# A nanobody against the FAD assembly factor SdhE

The nanobody covers a largely helical surface of SdhE, an FAD assembly factor from Alphaproteobacteria. One side of this surface is polar, with threonine and glutamate side chains. The other is hydrophobic, with isoleucine, proline, tryptophan and tyrosine.

Target sequence: MGNSKEKKIKKLIFRSMHRGTKEMDIILGNFANKYLHNFSDDELNEFATILEIPDDILFNWYMKKSNIPEIYKTKILKLIMNFKVAS

Starting nanobody: QVQLAESGGGLVQPGGSLRLSCSASGGNFDLRAAGWYRQAPGKQRELVASIFGLINPLTNYADSVKGRFTISRDNVEKRVYLEMNNLKPEDTAVYYCNAYIRGVDYWGQGTQVTVSS

Folding the sequences together gives this model.
Amino acid sequence: MGNSKEKKIKKLIFRSMHRGTKEMDIILGNFANKYLHNFSDDELNEFATILEIPDDILFNWYMKKSNIPEIYKTKILKLIMNFKVAS
Amino acid sequence: QVQLAESGGGLVQPGGSLRLSCSASGGNFDLRAAGWYRQAPGKQRELVASIFGLINPLTNYADSVKGRFTISRDNVEKRVYLEMNNLKPEDTAVYYCNAYIRGVDYWGQGTQVTVSS
């Protein structure tokens, strides 16, 4: 039971790093490594749903090339879209 | 061309119930992200309920409808529903179906819901 959350986090980190586009692998992989261990179950479920979004759409939002539709505006998506890969 | 069509609006007494339906047609797509908006006369259109995600669906509701309204979706039939219970006069509005499909927002024409004695 306690290990269920850790398995979910490990799977989500893996999914974040293996999306098939270099840019989104870097952005989402670094985000996941930094934040997921501190997320609640609800926040982890929200993150999992965000990973269903195609990379081209996510990247266009991240680069501010298109507006995020209101129905996608969630706490975790906002956090991702403002995340700076470490410099 | 994607088209959205709402149905199920009408006149109902306070405390009553209605079920809105939205059908999506005109292509081969998944209904990944959809919602219901409403607009009362003289007011701005507001998001009432939304659902997104196929595998791990998330729902969200306006505070004014939490516990009374339920959004659901049928991905096979490409339908979105809004179950409205314990309706109040302030729920009176035109209700619009919205879907975000391949980067584009689509809107239905709206269905009138009137809650009055």
């Amino acid at each position: 039971m306690g290990n269920s959350k850790e398995k979910k986090i490990k799977k989500l980190i893996f999914r974040s790093m293996h999306r098939g586009t270099k840019e989104m692998d870097i952005i989402l992989g670094n985000f996941a490594n930094k934040y997921l261990h501190n997320f609640s179950d609800d926040e982890l479920n929200e993150f999992a749903t965000i990973l269903e979004i195609p990379d081209d759409i996510l990247f266009n939002w991240y680069m501010k090339k298109s507006n995020i539709p209101e129905i996608y505006k969630t706490k975790i998506l906002k956090l991702i879209m403002n995340f700076k890969v470490a410099s | 061309q994607v088209q959205l069509a709402e149905s199920g609006g009408g006149l109902v007494q306070p405390g009553g119930s209605l079920r809105l339906s939205c059908s999506a047609s005109g292509g081969n797509f998944d209904l990944r992200a959809a919602g219901w908006y409403r607009q009362a006369p003289g007011k701005q259109r507001e998001l009432v309920a939304s659902i997104f995600g196929l595998i791990n669906p998330l729902t969200n509701y306006a505070d004014s409808v939490k516990g009374r309204f339920t959004i659901s979706r049928d991905n096979v039939e490409k339908r979105v529903y809004l179950e409205m219970n314990n309706l109040k006069p302030e729920d009176t509005a035109v209700y619009y179906c919205n879907a975000y499909i391949r980067g584009v927002d689509y809107w239905g024409q709206g269905t009138q819901v009137t809650v009055s004695s």

Numbering runs sequentially along each chain, not by an antibody scheme. All structures here are models, and every effect on binding is a computed judgment of the modelled interface, not a measurement. Each mutant is built on and compared with the baseline, the best design so far. Replacements are always in the binder.

## The two sides of the site

What happens when L58Q in CDR2 is combined with Y100W in CDR3?

Prediction: The modelled interaction gets weaker, and the mutant cannot be placed reliably. In the baseline, binder Leu58 rests against target Glu46 and Thr49, and binder Tyr100 against target Trp61, Pro69 and Tyr72. Either glutamine's polarity or tryptophan's bulk could spoil that fit.

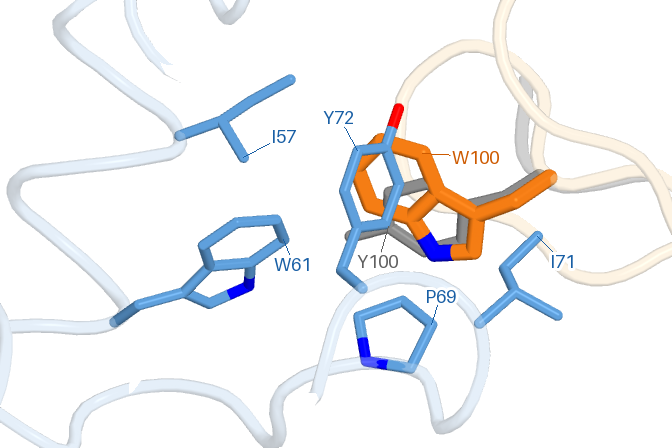
Y100W near target Trp61, Pro69 and Tyr72, with the old side chain gray, the new one orange and target residues blue. Here and below, any dashes link polar atoms that lie close in one sampled model; the text counts only contacts that most of the models share.

How does L54R in CDR2 fare?

Prediction: Computed binding is essentially unchanged, and the baseline stays. Like leucine, arginine hydrogen-bonds to target Glu52 through the backbone. Its positive charge finds no salt bridge, which suggests that the main chain does the work here.

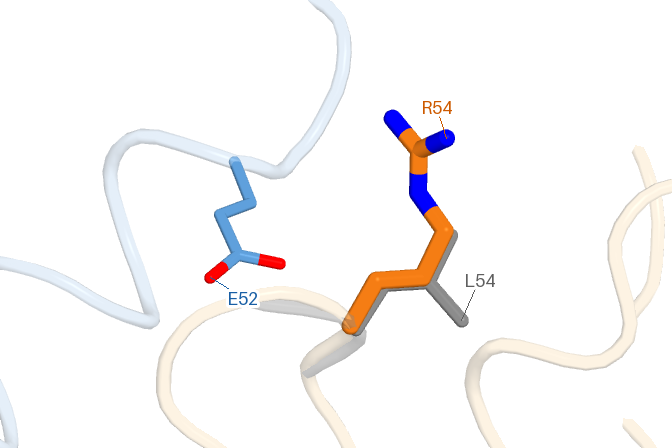
L54R beside target Glu52.

## CDR1 and its neighbors

What does A33Y in CDR1 do?

Prediction: It is predicted to destabilize the complex severely, leaving no dependable pose. Binder Ala33 lies against target Ile71 and Tyr72, where there is probably too little room for an aromatic ring.

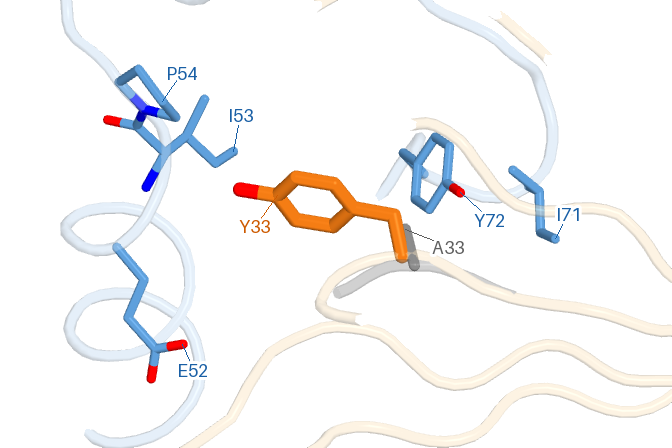
A33Y near target Ile71 and Tyr72.

And if A33Y comes with Y100S?

Prediction: This mutant is far inferior by the score, with an uncertain placement. Serine removes the ring that meets target Trp61, Pro69 and Tyr72, but A33Y alone already causes a large loss, so serine's share is unknown.

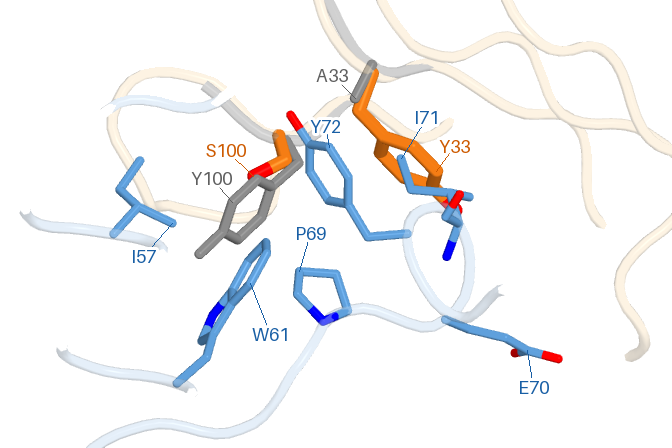
A33Y and Y100S laid onto the earlier design's pose, near target Trp61, Pro69, Ile71 and Tyr72.

What about A33V together with L54M?

Prediction: The pair is computed to be highly unfavorable, and no convincing pose emerges. Since binder position 54 accepts arginine, suspicion falls on valine, whose branch may crowd target Ile71 and Tyr72. Neither replacement is tested alone.

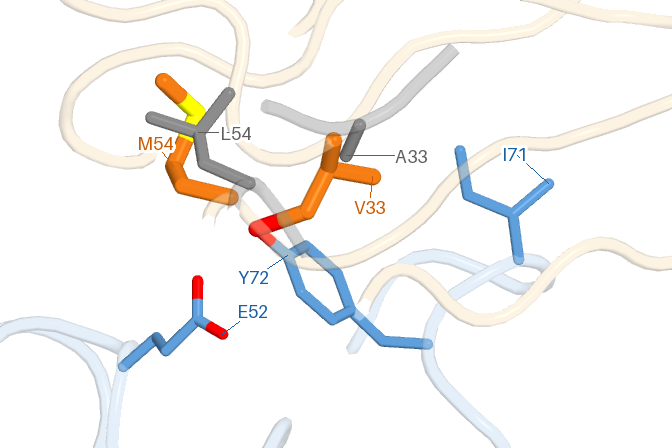
A33V and L54M with target Glu52, Ile71 and Tyr72.

How do S50I and I55V in CDR2 affect the complex?

Prediction: They are predicted to weaken binding sharply, and the binding mode becomes unclear. Small binder Ser50 sits against target Ile71, while binder Ile55 touches target Glu52 and forms a backbone hydrogen bond with it. Crowding at the former or lost contact at the latter could be responsible.

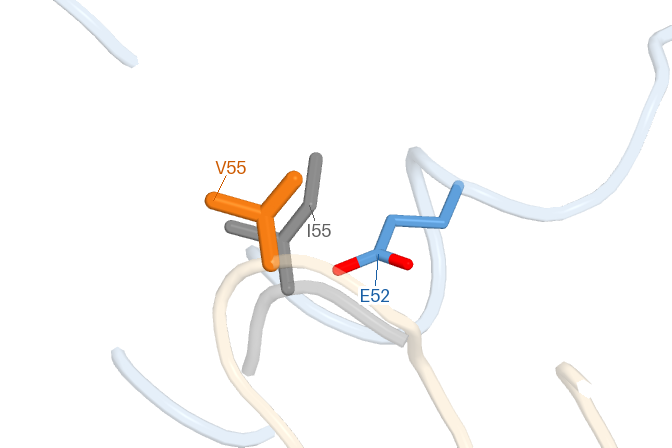
I55V beside target Glu52.

What comes of R32P in CDR1?

Prediction: It is predicted to strengthen binding and becomes the baseline. Arginine only grazes target Glu52 and Tyr72, and proline just brushes Tyr72, so contacts do not explain the gain. Proline restricts the backbone and may steady the loop beside binder Ala33.

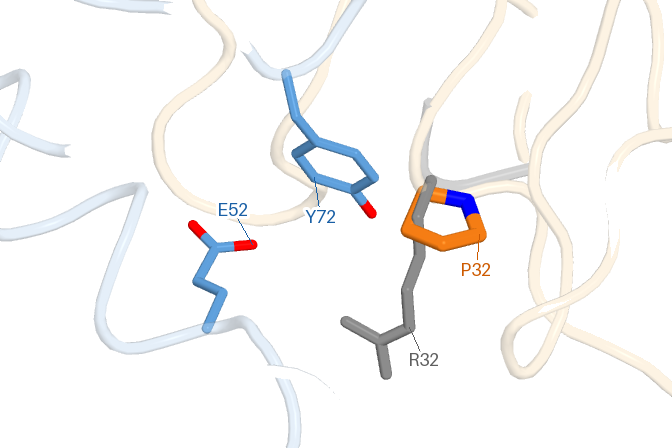
R32P near target Glu52 and Tyr72.

## Along CDR2

What is the effect of P57V?

Prediction: The modelled interaction gets much weaker, with no trustworthy pose. Binder Pro57 has no lasting contact with the target, so the cause may be indirect, perhaps a change in CDR2's shape within this sequence.

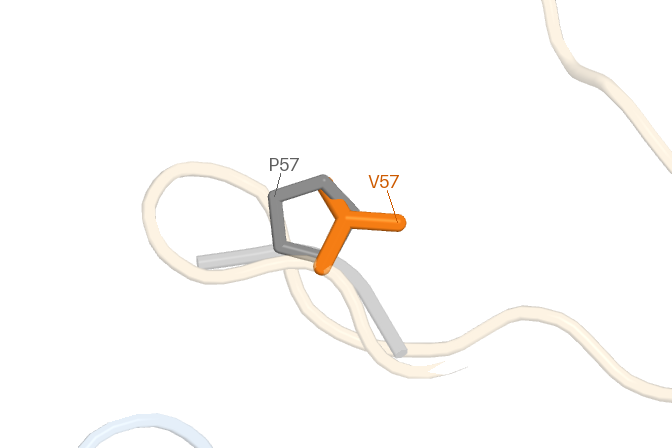
P57V, with no target residue close enough to be drawn.

How does L58R fare alongside Y100L?

Prediction: The mutant is far inferior by the score and lacks a settled position. Arginine puts a charge where leucine meets target Glu46 and Thr49. Y100L removes the ring that, in this baseline, touches target Ile57, Trp61, Pro69 and Tyr72. Their effects cannot be separated.

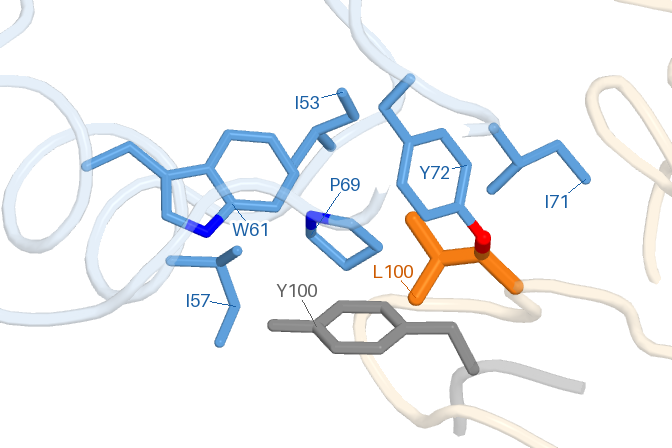
Y100L near target Ile57, Trp61, Pro69 and Tyr72.

What follows from S50T with F52P?

Prediction: They are predicted to destabilize the complex greatly, and its geometry is left in doubt. Threonine adds a branch beside target Ile71. Proline removes the ring covering target Thr49, Tyr72 and Thr74, and could also distort the binder's backbone.

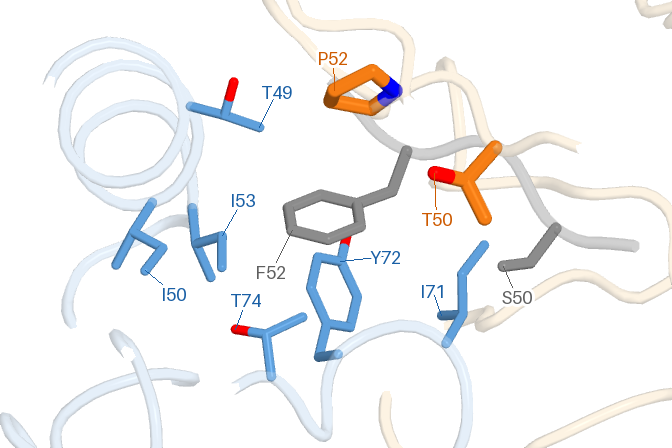
F52P and S50T near target Thr49, Ile71, Tyr72 and Thr74.

What do F52L and N56M do together?

Prediction: The pair is computed to be favorable and is carried forward. Binder Leu52 keeps target Tyr72 and trades Thr49 and Thr74 for Ile71, a natural partner for an aliphatic side chain. Binder Met56 loses asparagine's side-chain hydrogen bond to target Glu52, keeps the backbone bonds to Thr49 and Glu52, and reaches Asn45. Target Ile71 also gains contact with binder Leu47 and loses it with binder Ala33. Either replacement could account for the gain.

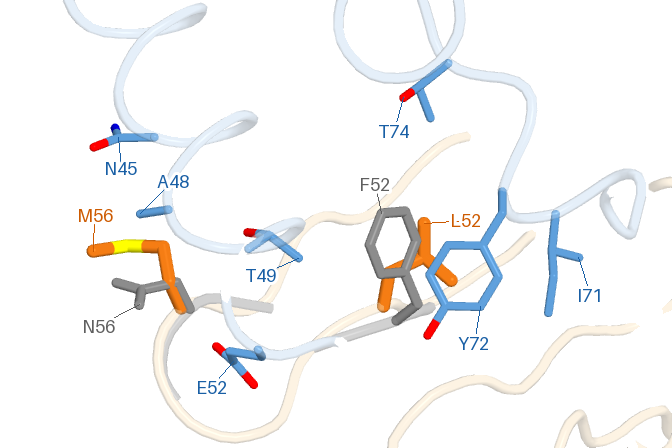
F52L and N56M near target Asn45, Thr49, Glu52, Ile71 and Tyr72.

## CDR3 and the turn of CDR2

What happens with I55N in CDR2 and G103I in CDR3?

Prediction: Binding is predicted to weaken greatly, and the model settles on no clear arrangement. Asparagine replaces the hydrophobic side chain lying against target Glu52, while isoleucine adds bulk where glycine skims target Ile57. Either could disturb its loop.

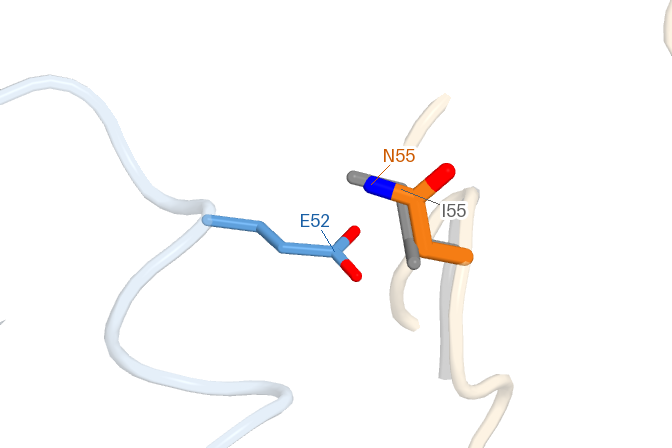
I55N beside target Glu52.

How does G103M fare alone?

Prediction: It is inferior by the score. Methionine reaches target Ile57 and Asn60, but binder framework residues Tyr37 and Leu47 lose touch with target Ile71. The new contacts may shift the nanobody at the expense of more useful ones.

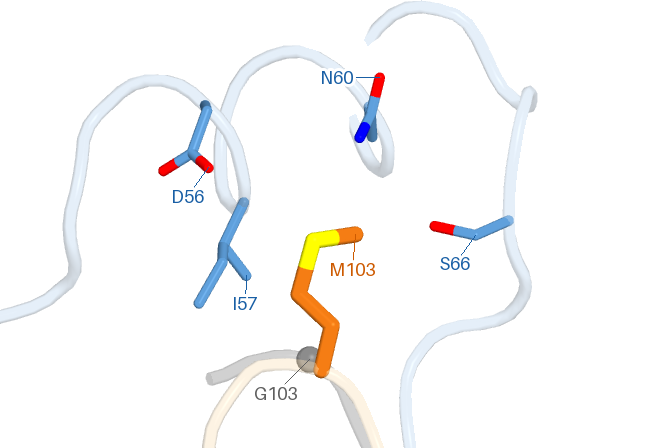
G103M near target Ile57 and Asn60.

What results from M56N plus Y100M?

Prediction: The modelled interaction gets weaker. Binder Asn56 exchanges target Asn45 for Ala48, keeps its backbone bonds and regains the side-chain bond to Glu52. Binder Met100 still meets target Trp61, Pro69 and Tyr72. No net loss of contacts explains the result, though a flexible chain may fit that patch less well than a flat ring.

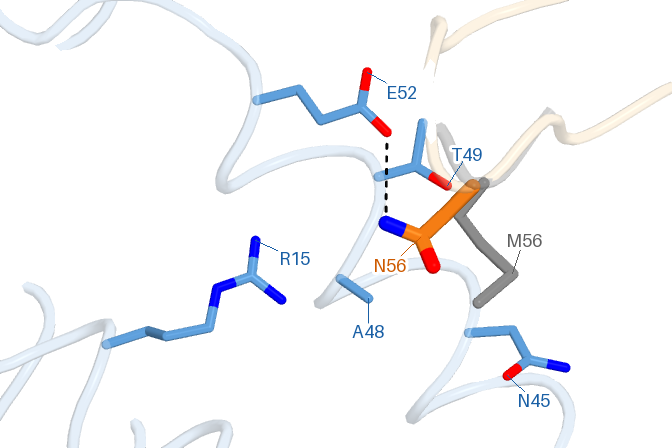
M56N near target Asn45, Ala48, Thr49 and Glu52.

What about L54I with Y100S?

Prediction: The pair is computed to be unfavorable. Binder Ile54 preserves the backbone bond to target Glu52. Binder Ser100 retains target Pro69 and Tyr72 but loses Trp61, and binder Tyr37 and Leu47 part from target Ile71. The missing ring is the likelier cause, though it is not isolated.

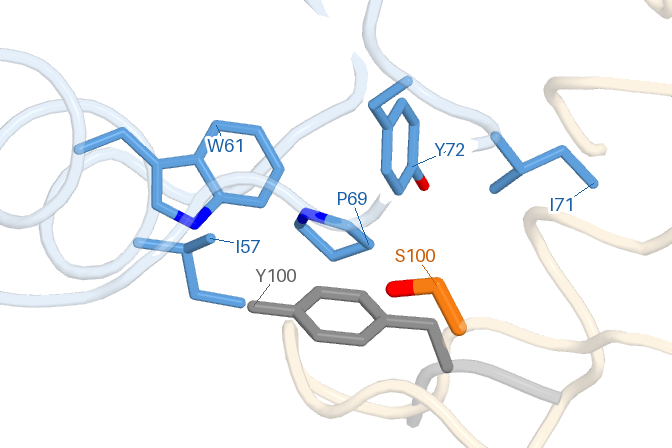
Y100S near target Trp61, Pro69, Ile71 and Tyr72.

## CDR2 and the tip of CDR3

What do M56N and P57V do in combination?

Prediction: They are predicted to stabilize the complex, and this mutant becomes the baseline. Binder Asn56 moves from target Asn45 to Ala48, keeping its backbone bonds to Thr49 and Glu52. Binder Val57 adds a backbone hydrogen bond to target Asn45, plausibly because valine has the amide hydrogen that proline lacks. This sequence differs from the earlier P57V mutant only by F52L, so valine's predicted effect appears to depend on its surroundings.

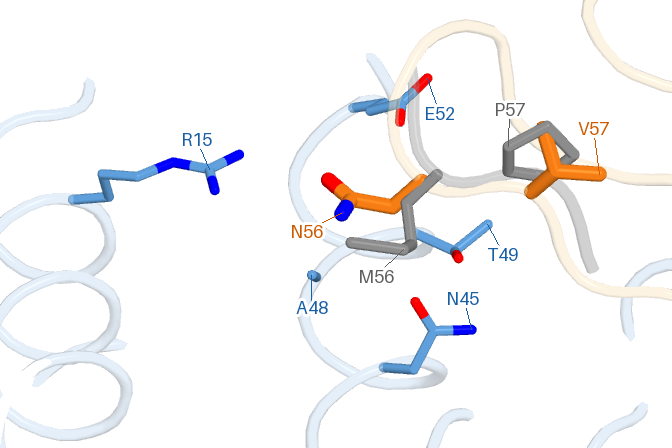
M56N and P57V near target Asn45, Ala48, Thr49 and Glu52.

What does R102W in CDR3 change?

Prediction: The mutant is about level by the score and is not adopted. Arginine scarcely reaches target Ile57, whereas tryptophan lies against target Ile53, Pro54, Ile57 and Tyr72. The contacts do not reveal why this broader hydrophobic coverage brings no gain.

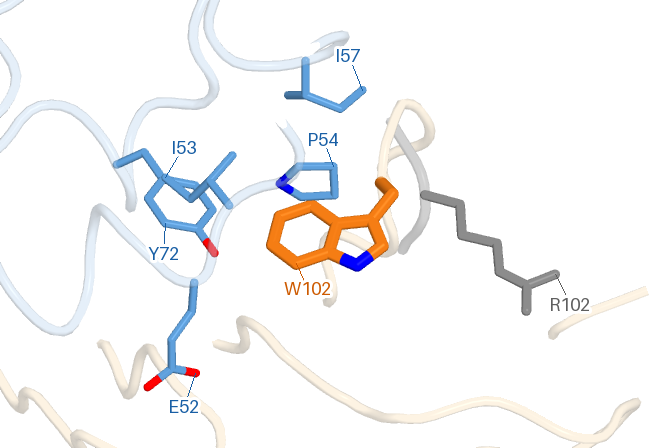
R102W near target Ile53, Pro54, Ile57 and Tyr72.

How do L52G and N56H fare?

Prediction: They are computed to be strongly unfavorable, with no reliable placement. Glycine removes the side chain covering target Ile71 and Tyr72, probably leaving a gap. Histidine brings a ring beside target Ala48, Thr49 and Glu52 and might disturb the backbone bonds there.

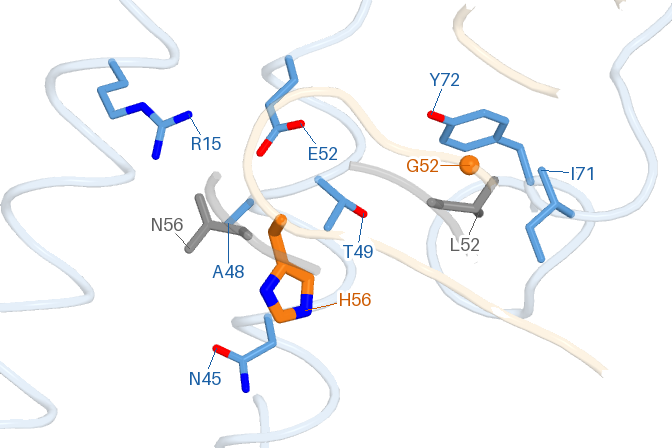
N56H and L52G near target Ala48, Thr49, Glu52, Ile71 and Tyr72.

What is the effect of L52Q with R102Q?

Prediction: They are predicted to weaken binding, so the baseline stays. Binder Gln52 keeps target Tyr72 but leaves Ile71 for Thr49, while binder Ala33 regains Ile71. Binder Gln102 makes no persistent contact. Since the arginine it replaces hardly touches the target, the polar amide at binder position 52 is the more plausible cause.

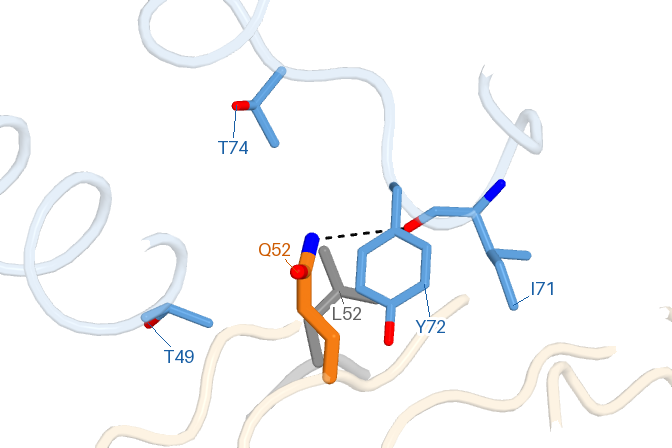
L52Q near target Thr49, Ile71 and Tyr72.

## The whole interface

The best design overall carries R32P, F52L and P57V, with binder position 56 back to its original asparagine. It is far superior to the start by the score, and its interface is modelled with confidence.

Final nanobody: QVQLAESGGGLVQPGGSLRLSCSASGGNFDLPAAGWYRQAPGKQRELVASILGLINVLTNYADSVKGRFTISRDNVEKRVYLEMNNLKPEDTAVYYCNAYIRGVDYWGQGTQVTVSS

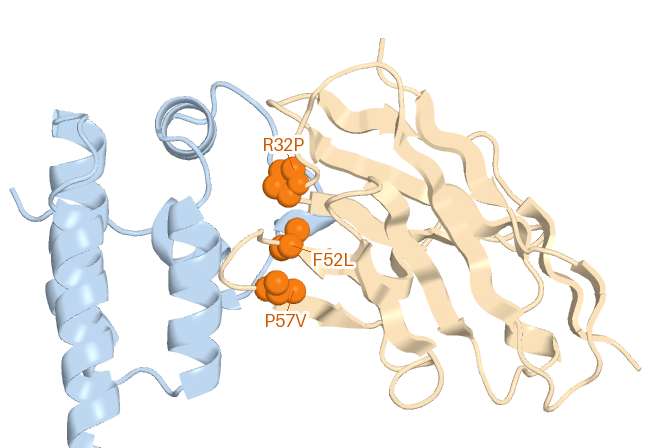
The final complex, with the target pale blue, the binder pale orange and side chains that differ from the start as orange spheres.

The predictions favor a close fit around target Ile71 and Tyr72: small side chains at binder positions 33 and 50, hydrophobic leucine at 52, and framework Tyr37 and Leu47 against target Glu70 and Ile71. They also favor binder Tyr100 against target Trp61, Pro69 and Tyr72. Every mutant replacing it is inferior by the score, although each carries another replacement too.

On the polar side, they favor backbone hydrogen bonds from binder positions 54 to 57 to target Asn45, Thr49 and Glu52. Binder position 54 tolerates leucine or arginine, while Ile55 and Leu58 are best retained on the evidence of paired replacements. Proline suits binder position 32, and valine suits 57 when accompanied by Leu52 and Asn56.

The predictions argue against bulk at binder positions 33 and 103 and, less certainly, against branching at 50 or glycine, proline or glutamine at 52. Extra contact at the edge of the site brings no computed benefit in these mutants, so preserving the fit around target Ile71 and Tyr72 comes first.